The target was ribosome-recycling factor from Bacteroidota, which helps take ribosomes apart after translation. The binder was a nanobody, and both chains are numbered sequentially as shown.

Target: MIRLFLPPLTEERRKELVKKCQGEGEHSKIAIRNIRRDAIEHIKKLQKNGLSEDAAKDAEADMQQITDKFTAQVEKHLDAKEKEIMSV

Starting design: QVQLQESGGGLVQPGGSLRLSCAASGRISSIDIASWFRQAPGKEREFVAVAIWGGTRTFYADSVQGRFTVSRDDAKNTVYLQMNSLKPEDTAVYYCAILAIIPGLRSETYWGQGTQVTVSS

Backbone model:
Amino acid sequence: MIRLFLPPLTEERRKELVKKCQGEGEHSKIAIRNIRRDAIEHIKKLQKNGLSEDAAKDAEADMQQITDKFTAQVEKHLDAKEKEIMSV
Amino acid sequence: QVQLQESGGGLVQPGGSLRLSCAASGRISSIDIASWFRQAPGKEREFVAVAIWGGTRTFYADSVQGRFTVSRDDAKNTVYLQMNSLKPEDTAVYYCAILAIIPGLRSETYWGQGTQVTVSS
């Protein structure tokens, strides 16, 4: 059985963990933005093949709203985690 | 390497029903957009149906509205097209296309090879 030892949380260690969380959050937001771009491109291909202009607008708005929700969830999760790391 | 495998095509009489399946194999995290196209001999490919992940919205070509239903089984990474009240005009090769999220929070579009649907008396 392997036991992992974690060092005590100093202020410097807490700042390192916050910085790592911020970097992971930034990567996630970039990935969500790229997914949104790819989804819009897919919808435009549907439009070229006969999806109506109104349906395409609705589909694009839906994708924007969904990805905005995910981005907001990433930001909320990061804020909570940073507060948790720094509070103890 | 994600691959799509379409199935469920065949010969059916007018008024009949078929259910097409599009199964994604390989490692995917989710299917974000699932769409169906068709191409009849001598015609351009046309949009049939689309389902957008995360919402309840589906969209259909006017020619199939009320007769076709797109659905999916996320546990099997499979997309379906239920085709009811089939008409000879529905005869075509049917293709599925998906925008999938793959590991690493990346997206890719995949196309199936097509399945033949023939509606004739």

All structures and binding outcomes here were computed, not measured.

The nanobody lay across a mostly helical surface. Its framework residues F37 and F47 rested on target L46 and N49, with a backbone hydrogen bond between F47 and N49. In CDR1, I33 contacted target A39, H42 and I43, and S35 hydrogen-bonded to H42. CDR2 ran along the target from L46 to F70, while CDR3 covered the stretch from S28 to A39.

## Variant 1: T109D

Binder T109, in CDR3, only grazed target H42. With aspartate there, predicted affinity decreased.

D109 gained a hydrogen bond to H42 and a salt bridge to target K45, but binder S35 lost its own bond to H42. The new polar pairs may not have repaid the cost of stripping water from a carboxylate.

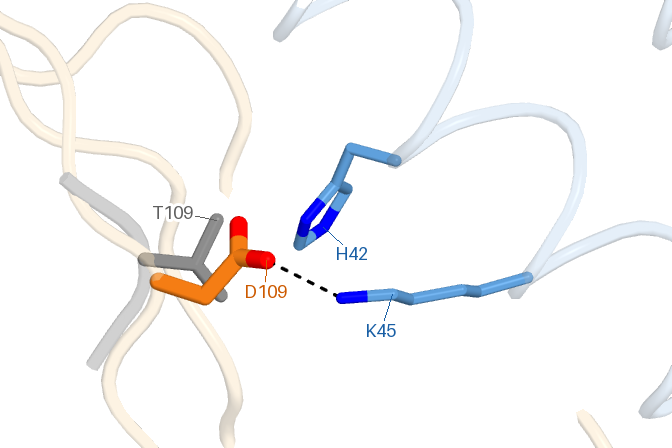
T109D beside target H42 and K45, with the old side chain gray, the new one orange and target residues blue. Throughout, dashed lines are the polar contacts of just the one model drawn; only those that persist from model to model count as bonds in the text.

## Variant 2: S107Y

Tyrosine replaced CDR3's S107, which hydrogen-bonded to target D38. The variant was predicted to bind far worse.

It had no reliable docked arrangement. A large ring probably could not fit where the small hydroxyl reached D38.

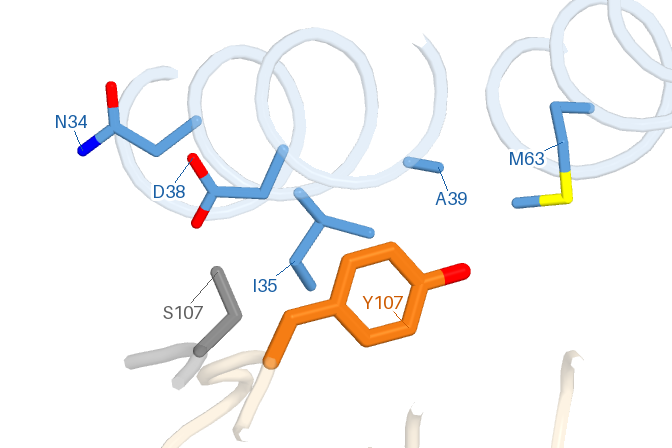
S107Y with target N34, I35, D38, A39 and M63.

## Variant 3: W53K

W53 of CDR2 lay against target F70. The lysine variant was expected to be a stronger binder and became the best design so far.

K53 merely brushed target I66, so added contact did not explain the gain. Tryptophan may have been too bulky here.

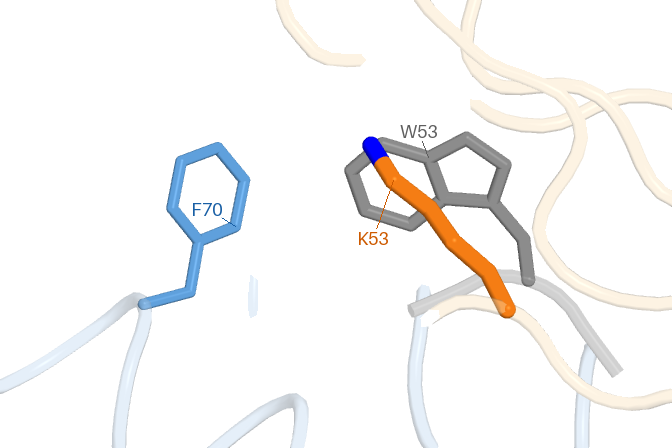
W53K next to target F70.

## Variant 4: I33V + F59L + L105I

Binder I33 touched target A39, H42, I43 and M63; F59 covered L51, A55, D58 and A59; and L105 met S28, A31 and I35. Predicted affinity fell sharply.

The complex could not be modelled with confidence. All three substitutions stayed hydrophobic, suggesting that size and shape mattered, though none could be singled out.

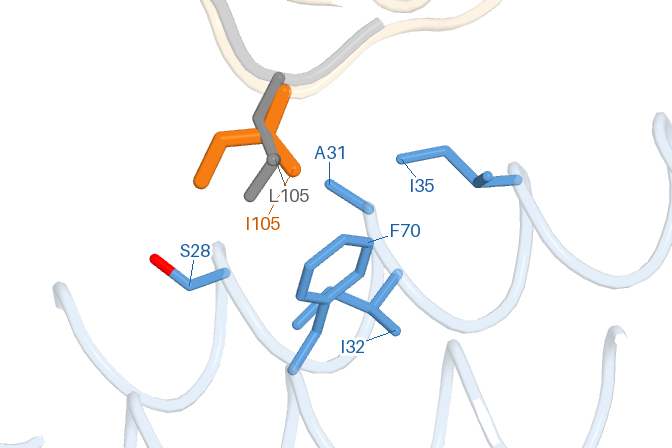
L105I among target S28, A31, I32, I35 and F70.

## Variant 5: T109D

T109D was tried on the K53 design, where threonine still scarcely reached target H42. The variant was predicted to bind more weakly.

D109 again paired with target H42 and K45, and binder S35 again lost its hydrogen bond. Binder I33 and L105 also lost some packing. The extra salt bridge seemed a poor trade in both backgrounds.

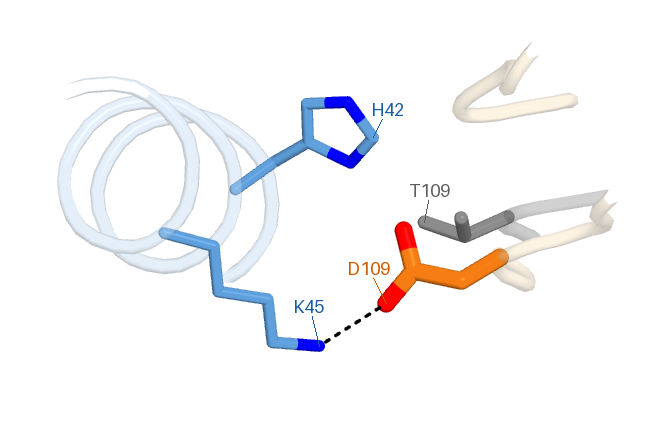
T109D with target H42 and K45.

## Variant 6: K53N

Asparagine replaced binder K53, which lightly touched target I66. Predicted affinity was about unchanged, and lysine stayed.

N53 packed against I66, while binder I33 lost target M63. Positive charge appeared unnecessary at position 53.

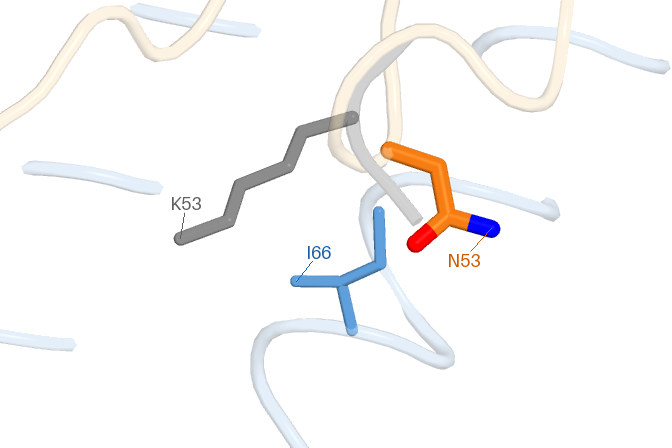
K53N beside target I66.

## Variant 7: R57L

CDR2's R57 formed salt bridges with target D58 and D62. With leucine, the design was expected to be a much weaker binder.

No dependable binding geometry emerged. Leucine cannot pair with either carboxylate, so the substitution likely removed an anchor.

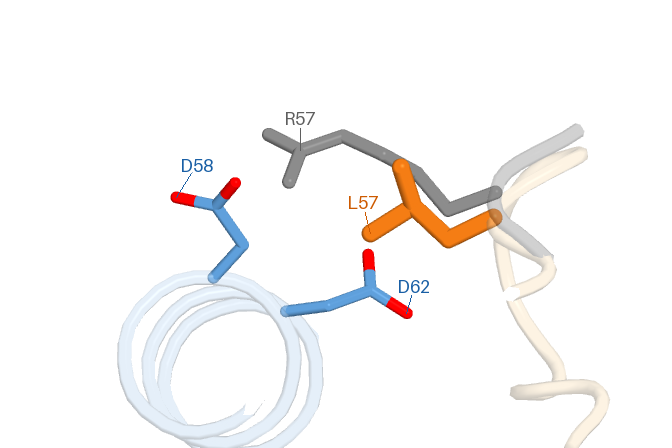
R57L facing target D58 and D62.

## Variant 8: A97R + L99Y + I101T

In CDR3, A97 skimmed target H42, L99 rested on D38 and A39, and I101 met I35. This combination was predicted to bind far more weakly.

Its placement was uncertain. Crowding by arginine or tyrosine, or the loss of isoleucine's nonpolar surface, could each have contributed.

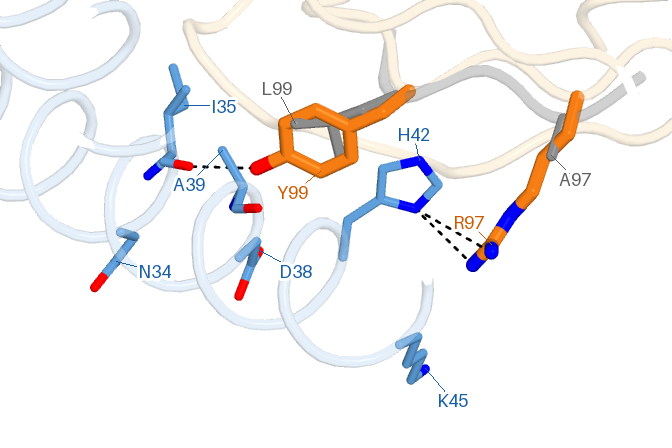
L99Y and A97R near target N34, I35, D38, A39, H42 and K45.

## Variant 9: A34G + I52L + T56G

Binder I52 contacted target A59 and M63, while A34 and T56 had no persistent target contact. Predicted affinity increased, and all three substitutions joined K53 in the best design so far.

L52 additionally reached target D62, and binder R57 gained a backbone hydrogen bond to that residue. The glycines made no steady contact but may have let the loops settle. Their contribution could not be separated from leucine's.

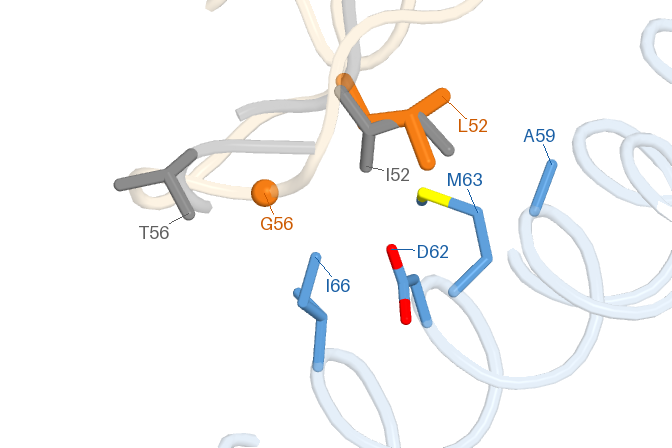
I52L and T56G with target A59, D62, M63 and I66.

## Variant 10: I33Y + L105N + T109L

Binder I33 sat among target A39, H42, I43 and M63, L105 touched S28, A31, I35 and F70, and T109 grazed H42. The result was predicted to bind much worse.

No convincing complex was obtained. Tyrosine may have overfilled the space between the target helices, but the other substitutions could also have been responsible.

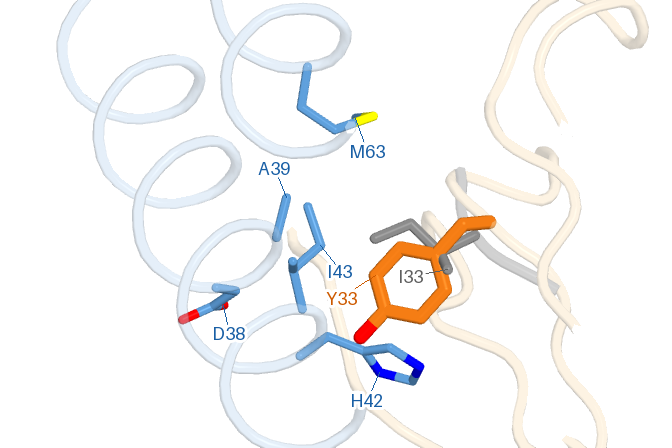
I33Y, with the variant laid onto the earlier design's pose, among target D38, A39, H42, I43 and M63.

## Variant 11: L99F

Binder L99 now lay over target D38, A39 and H42. Phenylalanine left predicted affinity essentially level and was not kept.

F99 extended to target I35, while binder S35 lost its hydrogen bond to H42, perhaps offsetting the added packing. The position evidently had room for a ring.

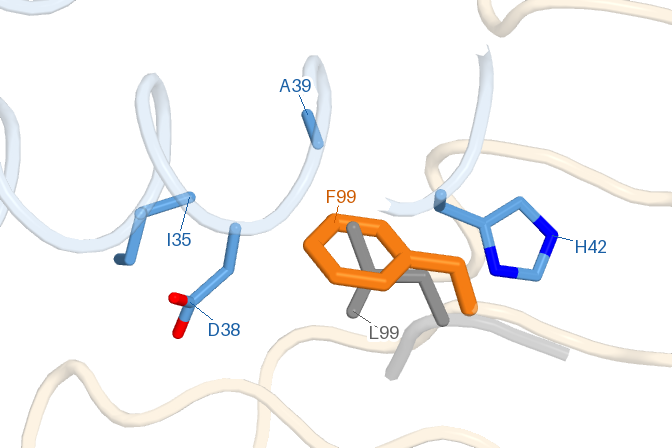
L99F over target I35, D38, A39 and H42.

## Variant 12: K53Y

Binder K53, still just brushing target I66, became tyrosine. The variant was predicted to bind about equally well, so lysine remained.

Y53 packed against I66, while binder F59 lost target L51 and binder L105 lost target S28. With three unlike residues performing similarly, the earlier gain probably came from removing tryptophan.

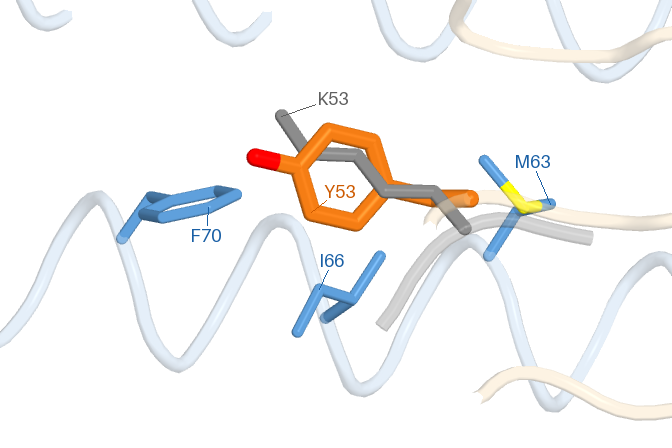
K53Y near target M63, I66 and F70.

## Variant 13: R57F

Binder R57 held target D58 and D62 through salt bridges and backbone hydrogen bonds. With phenylalanine, predicted affinity dropped steeply.

As with leucine, the nanobody had no trustworthy placement. Hydrophobic bulk apparently could not replace a positive charge at this acidic patch.

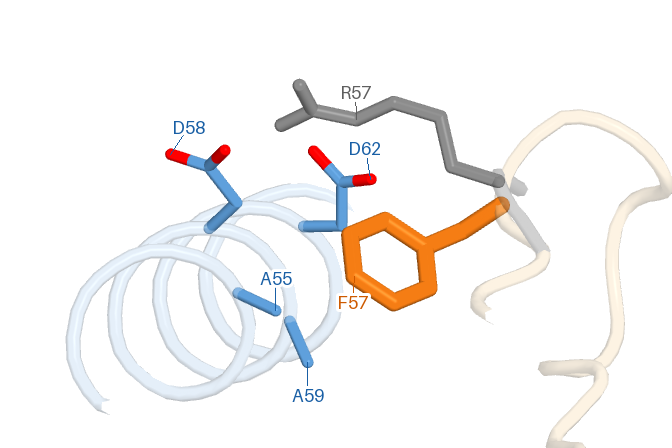
R57F against target A55, D58, A59 and D62.

## Variant 14: V50F + I98V + T109Q

Binder V50 contacted target L46, while I98 and T109 hardly touched H42. The variant was expected to be a far weaker binder.

F50 reached target I43, L46, L51 and A59, Q109 packed against H42, and V98 made no lasting contact. However, binder F47 lost target G50, F59 lost L51, and R57 lost its backbone bond to D62. The new ring may have displaced its neighbours, although it was never tested alone.

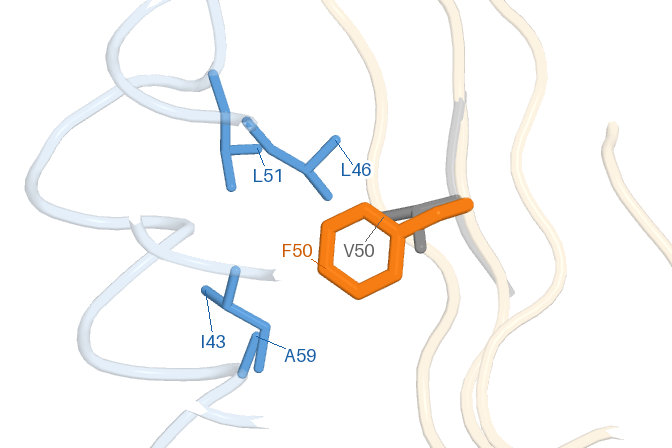
V50F among target I43, L46, L51 and A59.

## Variant 15: L105G

Glycine replaced binder L105, which touched target S28, A31, I35 and F70. Predicted affinity barely moved, and leucine was retained.

G105 only skimmed A31 and I35. Leucine's packing therefore seemed to contribute little, or added loop flexibility compensated for its loss.

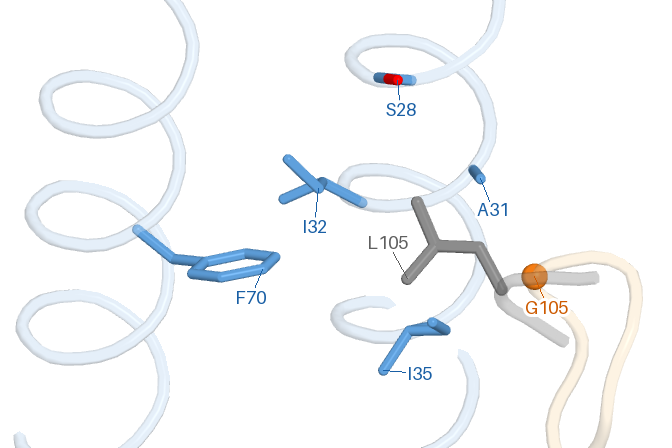
L105G near target S28, A31, I32, I35 and F70.

## Variant 16: L52M

Binder L52 rested on target A59, D62 and M63. The methionine variant was expected to be a comparable binder, and leucine stayed.

M52 touched the same residues, suggesting that either medium-sized hydrophobic side chain could fill the site.

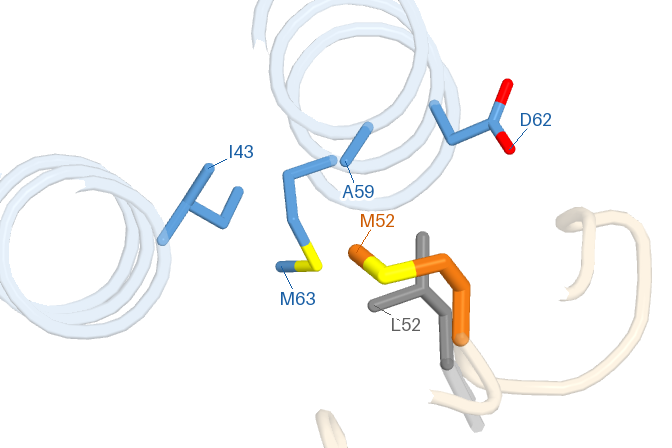
L52M with target I43, A59, D62 and M63.

## Variant 17: D32L

D32 of CDR1 made only glancing contact with target I35 and M63. With leucine, the design was predicted to bind more tightly, and the substitution was kept.

L32 packed against target M63 and F70. Binder S107 gained contact with target I35, while binder I33 lost target I43. Leucine probably suited this nonpolar patch better than a charge with no partner.

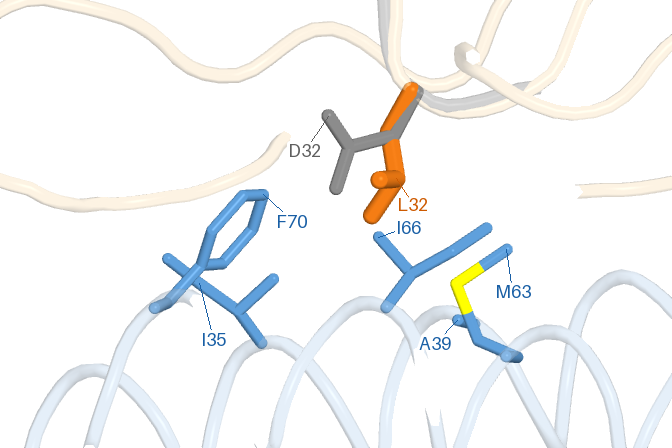
D32L among target I35, A39, M63, I66 and F70.

## The resulting design

The best design overall carried D32L + A34G + I52L + W53K + T56G. It had a confidently modelled interface and was predicted to bind far better than the start.

Final design: QVQLQESGGGLVQPGGSLRLSCAASGRISSILIGSWFRQAPGKEREFVAVALKGGGRTFYADSVQGRFTVSRDDAKNTVYLQMNSLKPEDTAVYYCAILAIIPGLRSETYWGQGTQVTVSS

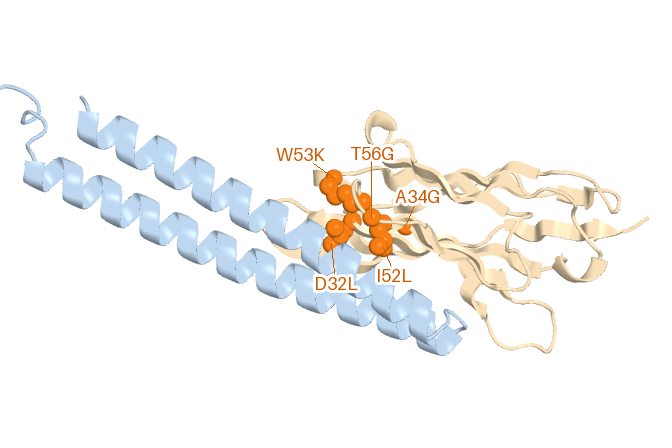
The whole final complex, with the target pale blue, the binder pale orange and side chains that differ from the start as orange spheres.

## What this target wants

The predictions favored arginine at binder position 57, paired with target D58 and D62, and a small hydrogen-bonding residue at 107, facing D38. Around these, they favored hydrophobic side chains of moderate size: leucine at 32 against target M63 and F70, and leucine or methionine at 52 against A59 and M63.

Binder F37, F47, V50 and F59 covered the target from L46 to A59, while I33 and S35 met H42. These were best left alone, although F37, F47 and S35 were never varied and the others only in combinations. Position 53 accepted lysine, asparagine or tyrosine, 99 accepted leucine or phenylalanine, and 105 tolerated glycine.

The predictions argued against hydrophobic replacements at 57, tyrosine at 107, tryptophan at 53 and aspartate at 32 or 109. Extra contacts, even a salt bridge, did not reliably raise predicted affinity when existing ones were lost.